# Mutations at the interface of a minibinder and a DUF892 family protein

Target sequence: MPGDAMFQRDYIERLIEECARVLSRALELRRGRQLEPALNQVRQAEEELIGPLRRVLERLEPSSAVEVAGAAQLDRVRMYAALLGEEGLIYHAMQNSASAFLCCRRSLELYAALSLARVQLDQAELEQIHVLMGSLDLSELDERYAQELRRLTTGGRGGSR

Starting binder sequence: MSRRERESIERIAATIADIIAELEAESRHHHHHHHGSDREERERQFLIDHLRPALRRLERALA

The target was a DUF892 family protein, and the binder was a 63-residue miniprotein that met it with two helices. Binder helix 1 lay against target Arg55, Val56, Arg59 and Leu60. Helix 2 reached target Pro52, Leu53, Val68 and Arg76, along with the N-terminal residues Met6, Phe7 and Tyr11.

All structures and effects were predicted, not measured, and real binding may differ. Each design was made from, and compared with, the best one so far, called the working design.

## The helix 1 face and the target's N-terminal region

In the presence of I19K, E22R and F46L, predicted binding was greatly diminished. Binder Ile19 had rested against target Arg55, Val56, Arg59 and Leu60, Glu22 had formed salt bridges with both arginines, and Phe46 had contacted target Met6 and Phe7. The variant could not be placed reliably. Two new positive charges facing arginines were a plausible cause, although no mutation was isolated.

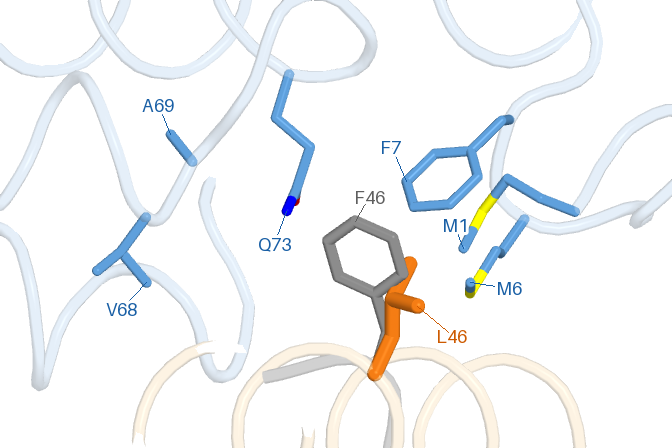
F46L overlaid on the earlier pose near target Met6 and Phe7, with the old side chain in gray, the new one in orange and target residues in blue. Throughout, dashed lines are the polar contacts of just the one model drawn; only those that persist from model to model count as bonds in the text.

Following D18I, the binder was expected to hold the target about as tightly as before. Both aspartate and isoleucine only grazed target Arg59, suggesting a peripheral position, although binder Ile19 lost contact with target Leu60. The mutation was not kept.

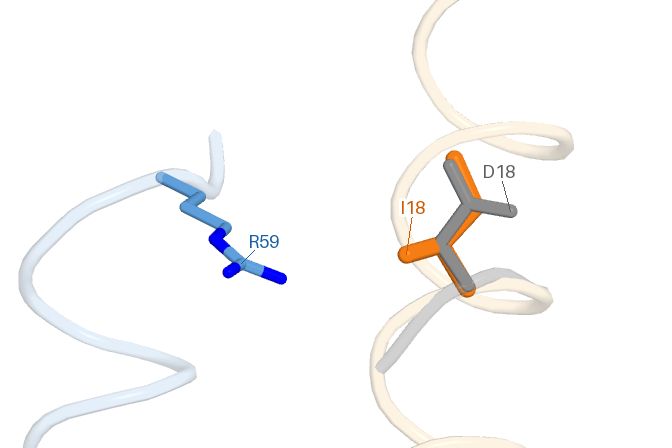
D18I beside target Arg59.

The variant carrying R42S and L47Y was predicted to bind less tightly than the working design. Ser42 gave up the faint contact of Arg42 with the target's N-terminal region. Tyr47 preserved the leucine's packing on target Pro52 and Leu53 and added a hydrogen bond to target Gln73. Elsewhere, binder Asp18 paired with target Arg59, but Glu22 lost its bridge to target Arg55 and Arg39 its bond to the backbone of target Ala5. The gains apparently did not cover the losses.

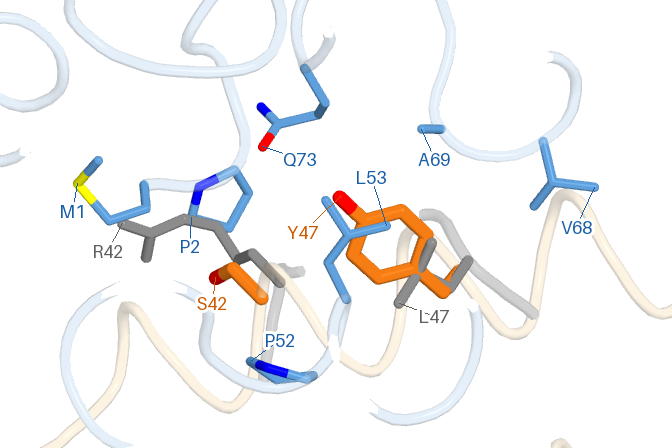
L47Y and R42S with target Pro52, Leu53 and Gln73.

Swapped into the working design, E26Y and R42I impaired modelled binding. Tyr26 made no lasting contact in place of the salt bridge from Glu26 to target Arg55, and Ile42 only brushed target Phe7 and Gln8. The pose shifted, moving binder Ile16 from target Leu60 to Val68 and bringing Glu43 against target Tyr11. The missing charge pair may have contributed, and the starting sequence remained the working design.

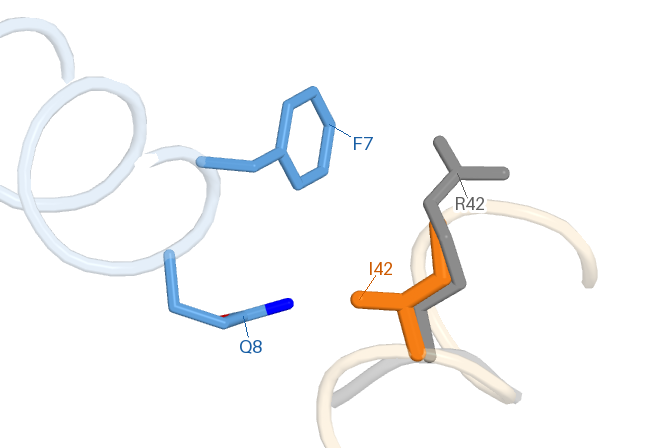
R42I near target Phe7 and Gln8, with the old binder overlaid on the new pose.

In the F46N variant, predicted recognition of the target was improved. Unlike the phenylalanine, which had leaned on target Met6 and Phe7, Asn46 had no persistent partner. The binder resettled: Ile16 and Ile19 left target Leu60, Ile16 reached target Val68, and His50 hydrogen-bonded to the Val68 backbone. Binder Arg39 exchanged its bond to target Ala5 for one to Tyr11. Removing the ring may have let helix 2 seat more favorably. F46N was carried forward.

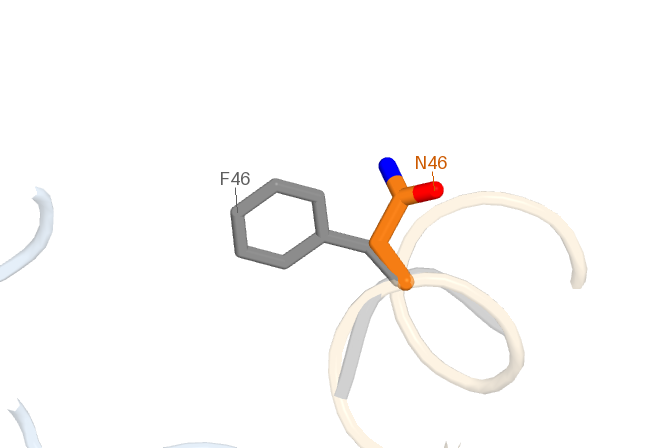
F46N, with the old binder overlaid on the new pose and no target residue close enough to be drawn.

With R39V present, computed binding was diminished. The long, polar arginine had hydrogen-bonded to target Tyr11, whereas valine hardly reached that residue and had no side-chain donor. Loss of the bond was the likely reason, and Arg39 was retained.

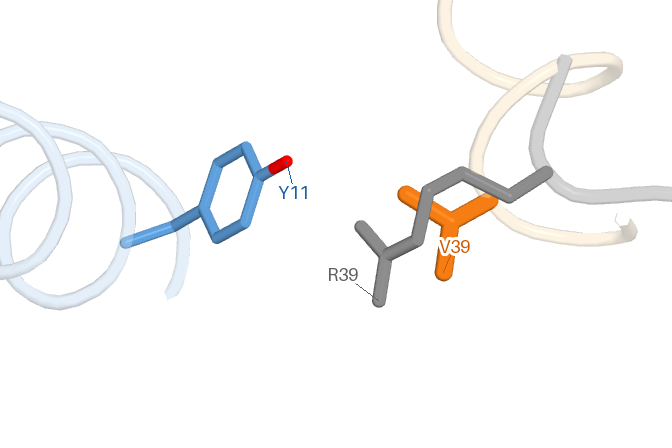
R39V beside target Tyr11.

## The surface around target Pro52, Arg55 and Arg59

After I19Y, L23F and E43T, the binder was expected to bind far less tightly. Aromatic rings replaced Ile19, which had contacted target Arg55, Val56 and Arg59, and Leu23, which had rested on Arg55. Threonine replaced a glutamate that had touched target Pro52 and paired with target Arg76. No dependable pose emerged, so crowding on helix 1 could not be distinguished from loss of the salt bridge.

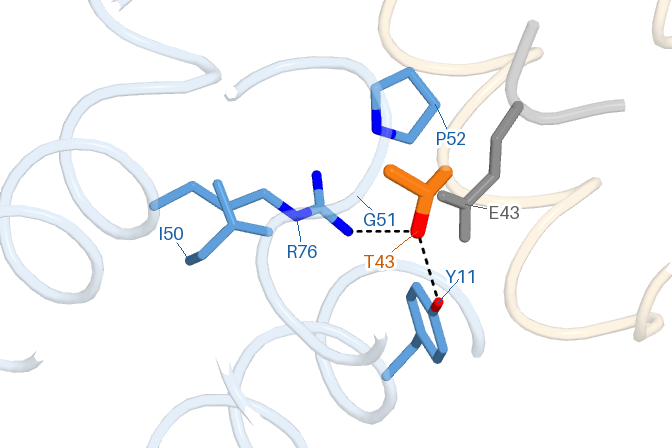
E43T with target Tyr11, Pro52 and Arg76.

The design combining E22R and L23I was predicted to bind much more weakly. Arg22 placed a positive charge next to target Arg59, where glutamate had bridged both Arg55 and Arg59. Ile23 lost the leucine's packing on target Arg55 and only skimmed target Pro52. A new bridge from binder Asp18 to Arg59 apparently could not offset the repulsion and poorer packing.

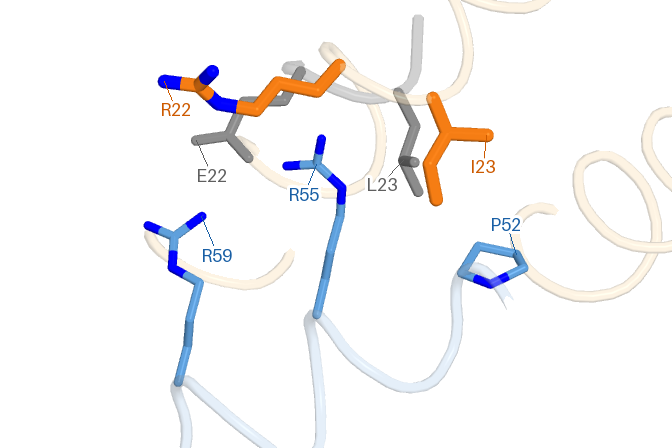
E22R and L23I with target Pro52, Arg55 and Arg59.

Introduced alone, I19W severely impaired modelled binding. Isoleucine had fitted against target Val56 and, presumably, the hydrocarbon stems of Arg55 and Arg59, but the tryptophan variant gave no trustworthy pose. The indole ring was probably too large for this space, so hydrophobicity alone seemed insufficient.

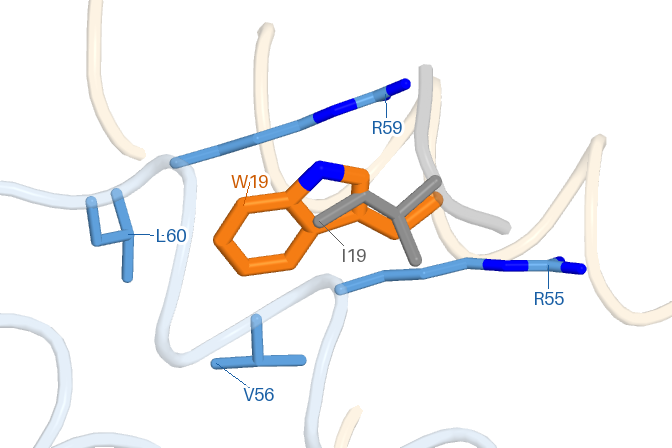
I19W with target Arg55, Val56, Arg59 and Leu60.

In the variant with I19T, H50N and L51I, computed recognition was far poorer. Thr19 traded the isoleucine's packing for a hydrogen bond to target Arg59. Asn50 kept the histidine's bond to the backbone of target Val68 but not that to Ala69, and residue 51 moved its contact from target Val56 to Val68. The bond from binder Arg39 to target Tyr11 also disappeared. Val56 thus lost its nonpolar partners on both helices, one possible reason for the decline.

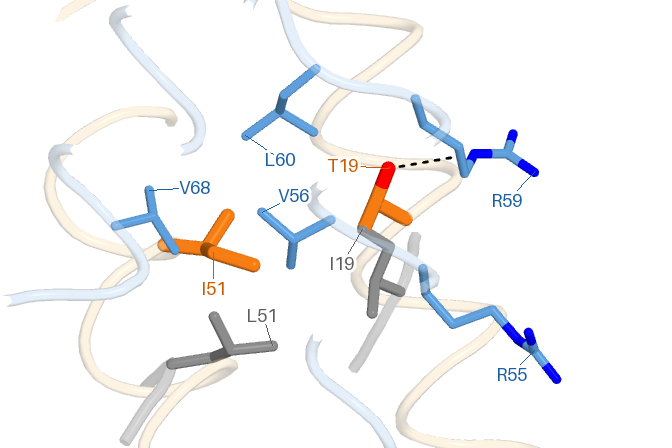
I19T and L51I with target Val56, Arg59 and Val68.

In the presence of I19K and E22P, predicted binding was sharply reduced, and the model found no convincing placement. Lysine put a positive charge where isoleucine had packed between the target's arginines. Proline removed the acid that had paired with them and may also have distorted helix 1.

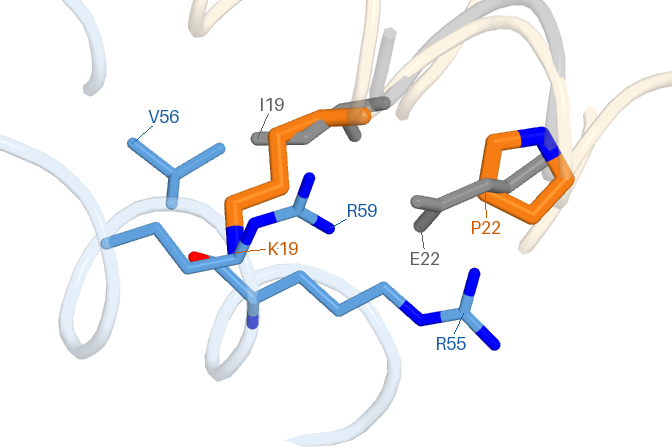
I19K and E22P overlaid on the earlier pose, with target Arg55, Val56 and Arg59.

Following E26L and E43N, the binder was expected to hold the target far less tightly. Leu26 made only glancing contact with target Arg55, and Asn43 still lay against target Pro52 but no longer paired with Arg76. Each mutation removed a salt bridge while the other contacts persisted, which suggested that at least one of these charge pairs mattered considerably.

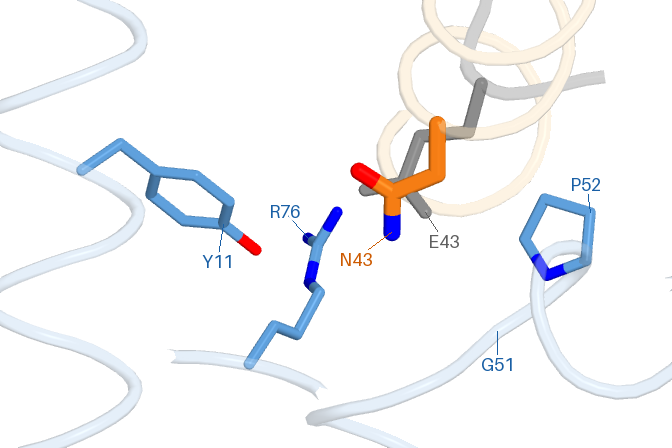
E43N with target Tyr11, Pro52 and Arg76.

The single L23I variant was predicted to bind less tightly than the working design. Leucine had packed on target Arg55, whereas isoleucine, which branches nearer the backbone, only brushed Arg55 and Pro52. Side-chain shape therefore seemed to matter. The loss was smaller than with E22R and L23I together, implying that the charge reversal had added its own penalty.

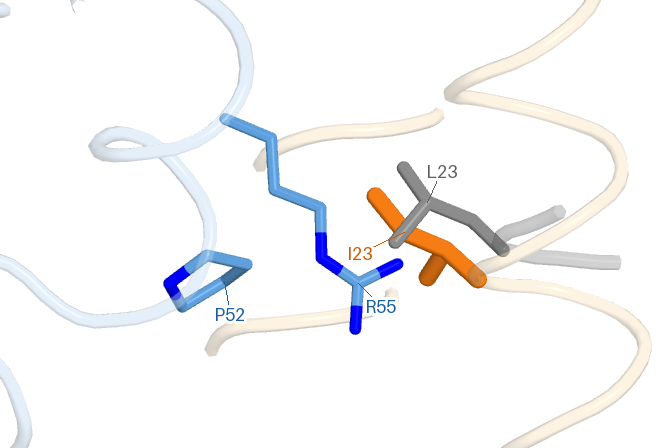
L23I with target Pro52 and Arg55.

## The edges of the site near target Leu60, Val68 and Tyr11

Placed in the working design, H50E impaired modelled binding. Histidine had hydrogen-bonded to the backbone of target Val68 and Ala69, whereas glutamate scarcely contacted Val68. A carboxylate cannot donate hydrogen bonds and would be a poor neighbor for backbone carbonyls. Several nonpolar contacts rearranged, and binder Arg39 lost its bond to target Tyr11. The working design still carried only F46N.

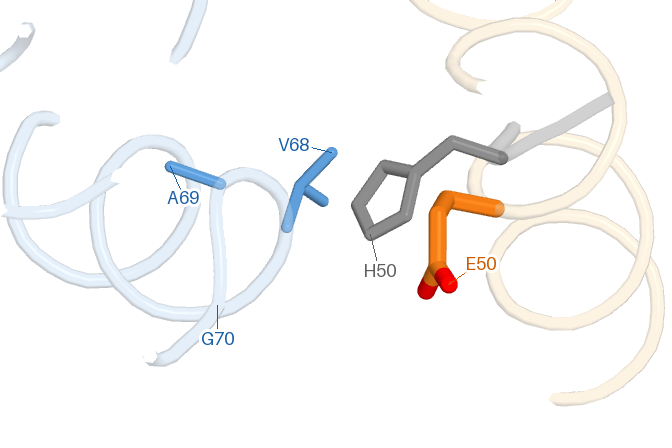
H50E with target Val68, Ala69 and Gly70.

In the variant with T15V and E41Q, predicted recognition was improved. Val15 lay against target Arg59 and Leu60 as threonine had, while residue 41 had no regular target contact as either glutamate or glutamine. A methyl group in place of a hydroxyl may have suited Leu60 better, but the unchanged contacts did not establish which mutation helped. Both were carried forward.

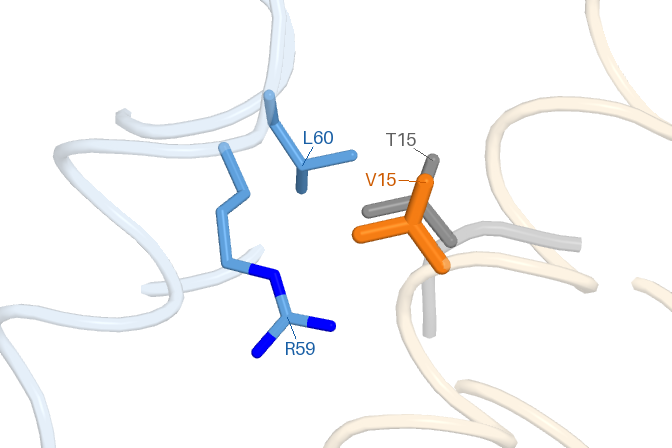
T15V with target Arg59 and Leu60.

With I16V, R42F and L47A present, computed binding was enhanced. Val16 kept the isoleucine's contact with target Val68. Phe42 packed on target Tyr11, where arginine had had no stable partner, and Ala47 retained the leucine's contact with target Pro52 while releasing Leu53. Binder Leu23 moved from target Arg55 to Pro52, Glu43 gained packing on target Tyr11, and His50 on target Gln73. An aromatic pairing and smaller side chains may together have allowed a closer fit. All three mutations joined the working design.

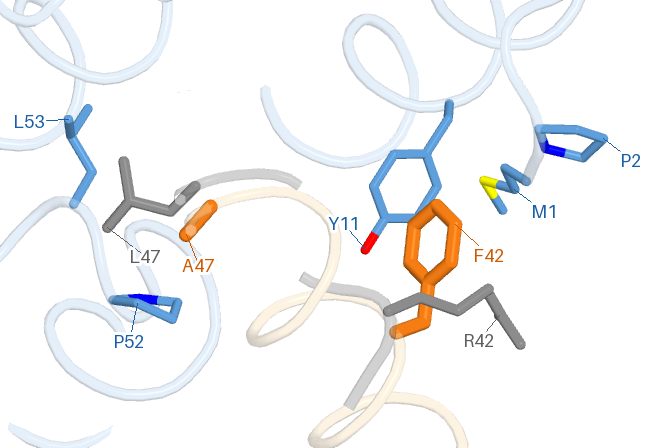
L47A and R42F with target Tyr11, Pro52 and Leu53.

After I12R, E22D and E26A, the binder was expected to bind much less tightly. Arg12 kept the isoleucine's contact with target Ser64 and paired with target Glu67, but lost target Leu60. The shorter Asp22 bridged target Arg55 but no longer Arg59, and Ala26 gave up the bridge to Arg55. Binder Asp18 paired with Arg59 instead, while Ile19 lost contact with it. The new charge pairs apparently did not replace the old interactions, and the mutations were dropped.

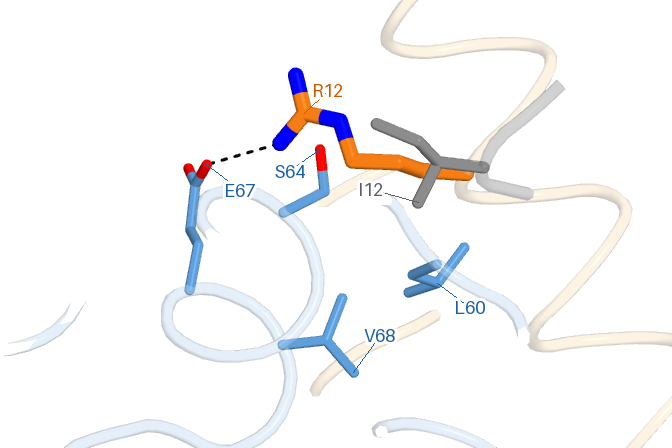
I12R with target Leu60, Ser64 and Glu67.

The H50M variant was predicted to bind about as tightly as the working design. Methionine lost the histidine's hydrogen bonds to the backbone of target Val68 and Ala69 but preserved its packing on target Gln73. Those bonds therefore seemed dispensable in this background, and the earlier H50E penalty may have owed more to charge. His50 was retained.

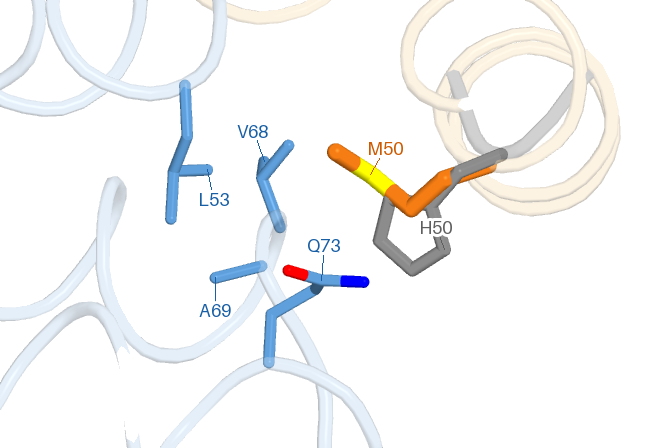
H50M with target Val68, Ala69 and Gln73.

Swapped into the working design, I19E greatly impaired modelled binding. Glu19 still contacted target Arg55 and Val56 and even formed a salt bridge with Arg55. However, it lost the isoleucine's contact with target Arg59, and binder Glu22 lost its bridge to that residue. Holding a charge against the nonpolar Val56 probably cost more than the new pair returned.

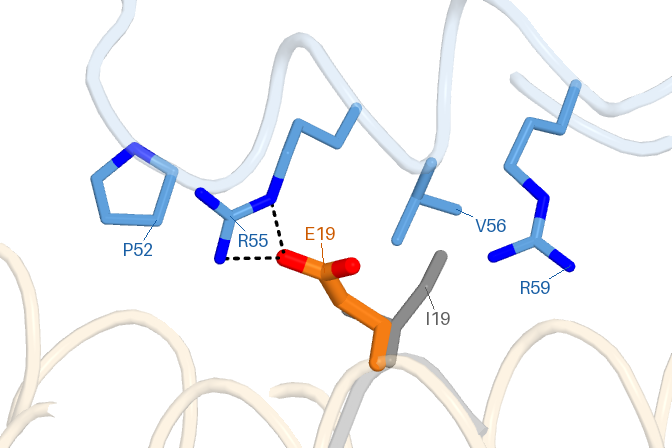
I19E with target Arg55, Val56 and Arg59.

## What the predictions favored at this site

The best design overall carried T15V, I16V, E41Q, R42F, F46N and L47A. Its interface was modelled with confidence, and its predicted binding was far better than that of the starting binder.

Final binder sequence: MSRRERESIERIAAVVADIIAELEAESRHHHHHHHGSDREQFERQNAIDHLRPALRRLERALA

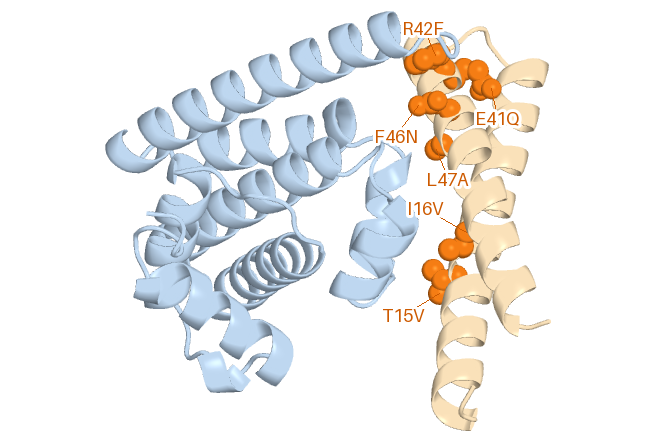
The final complex, with the target in pale blue, the binder in pale orange and side chains that differ from the start as orange spheres.

The predictions favored a nonpolar center bordered by acids. Binder position 19, against target Arg55, Val56 and Arg59, called for a medium-sized aliphatic residue, and every design that replaced its isoleucine fared far worse. Leucine was preferred to isoleucine at position 23. Glutamates at binder positions 22 and 26 matched target Arg55 and Arg59, and one at 43 matched target Arg76, although these acids were only ever replaced alongside other mutations.

Around this center, the favored binder placed Ile12, Val15, Val16 and Leu51 on the patch formed by target Val56, Leu60 and Val68, and Ala47 against target Pro52. It met target Tyr11 with a hydrogen bond from Arg39 and the ring of Phe42. Binder position 46 did better with asparagine than with phenylalanine, position 50 accepted histidine or methionine, and position 18 tolerated isoleucine.

The predictions argued against bulk or charge at binder position 19, positive charge facing the target's arginines, removal of the glutamates that paired with them, valine at 39 and an acid at 50. A new salt bridge or hydrogen bond did not rescue the designs that gave up central packing to make it.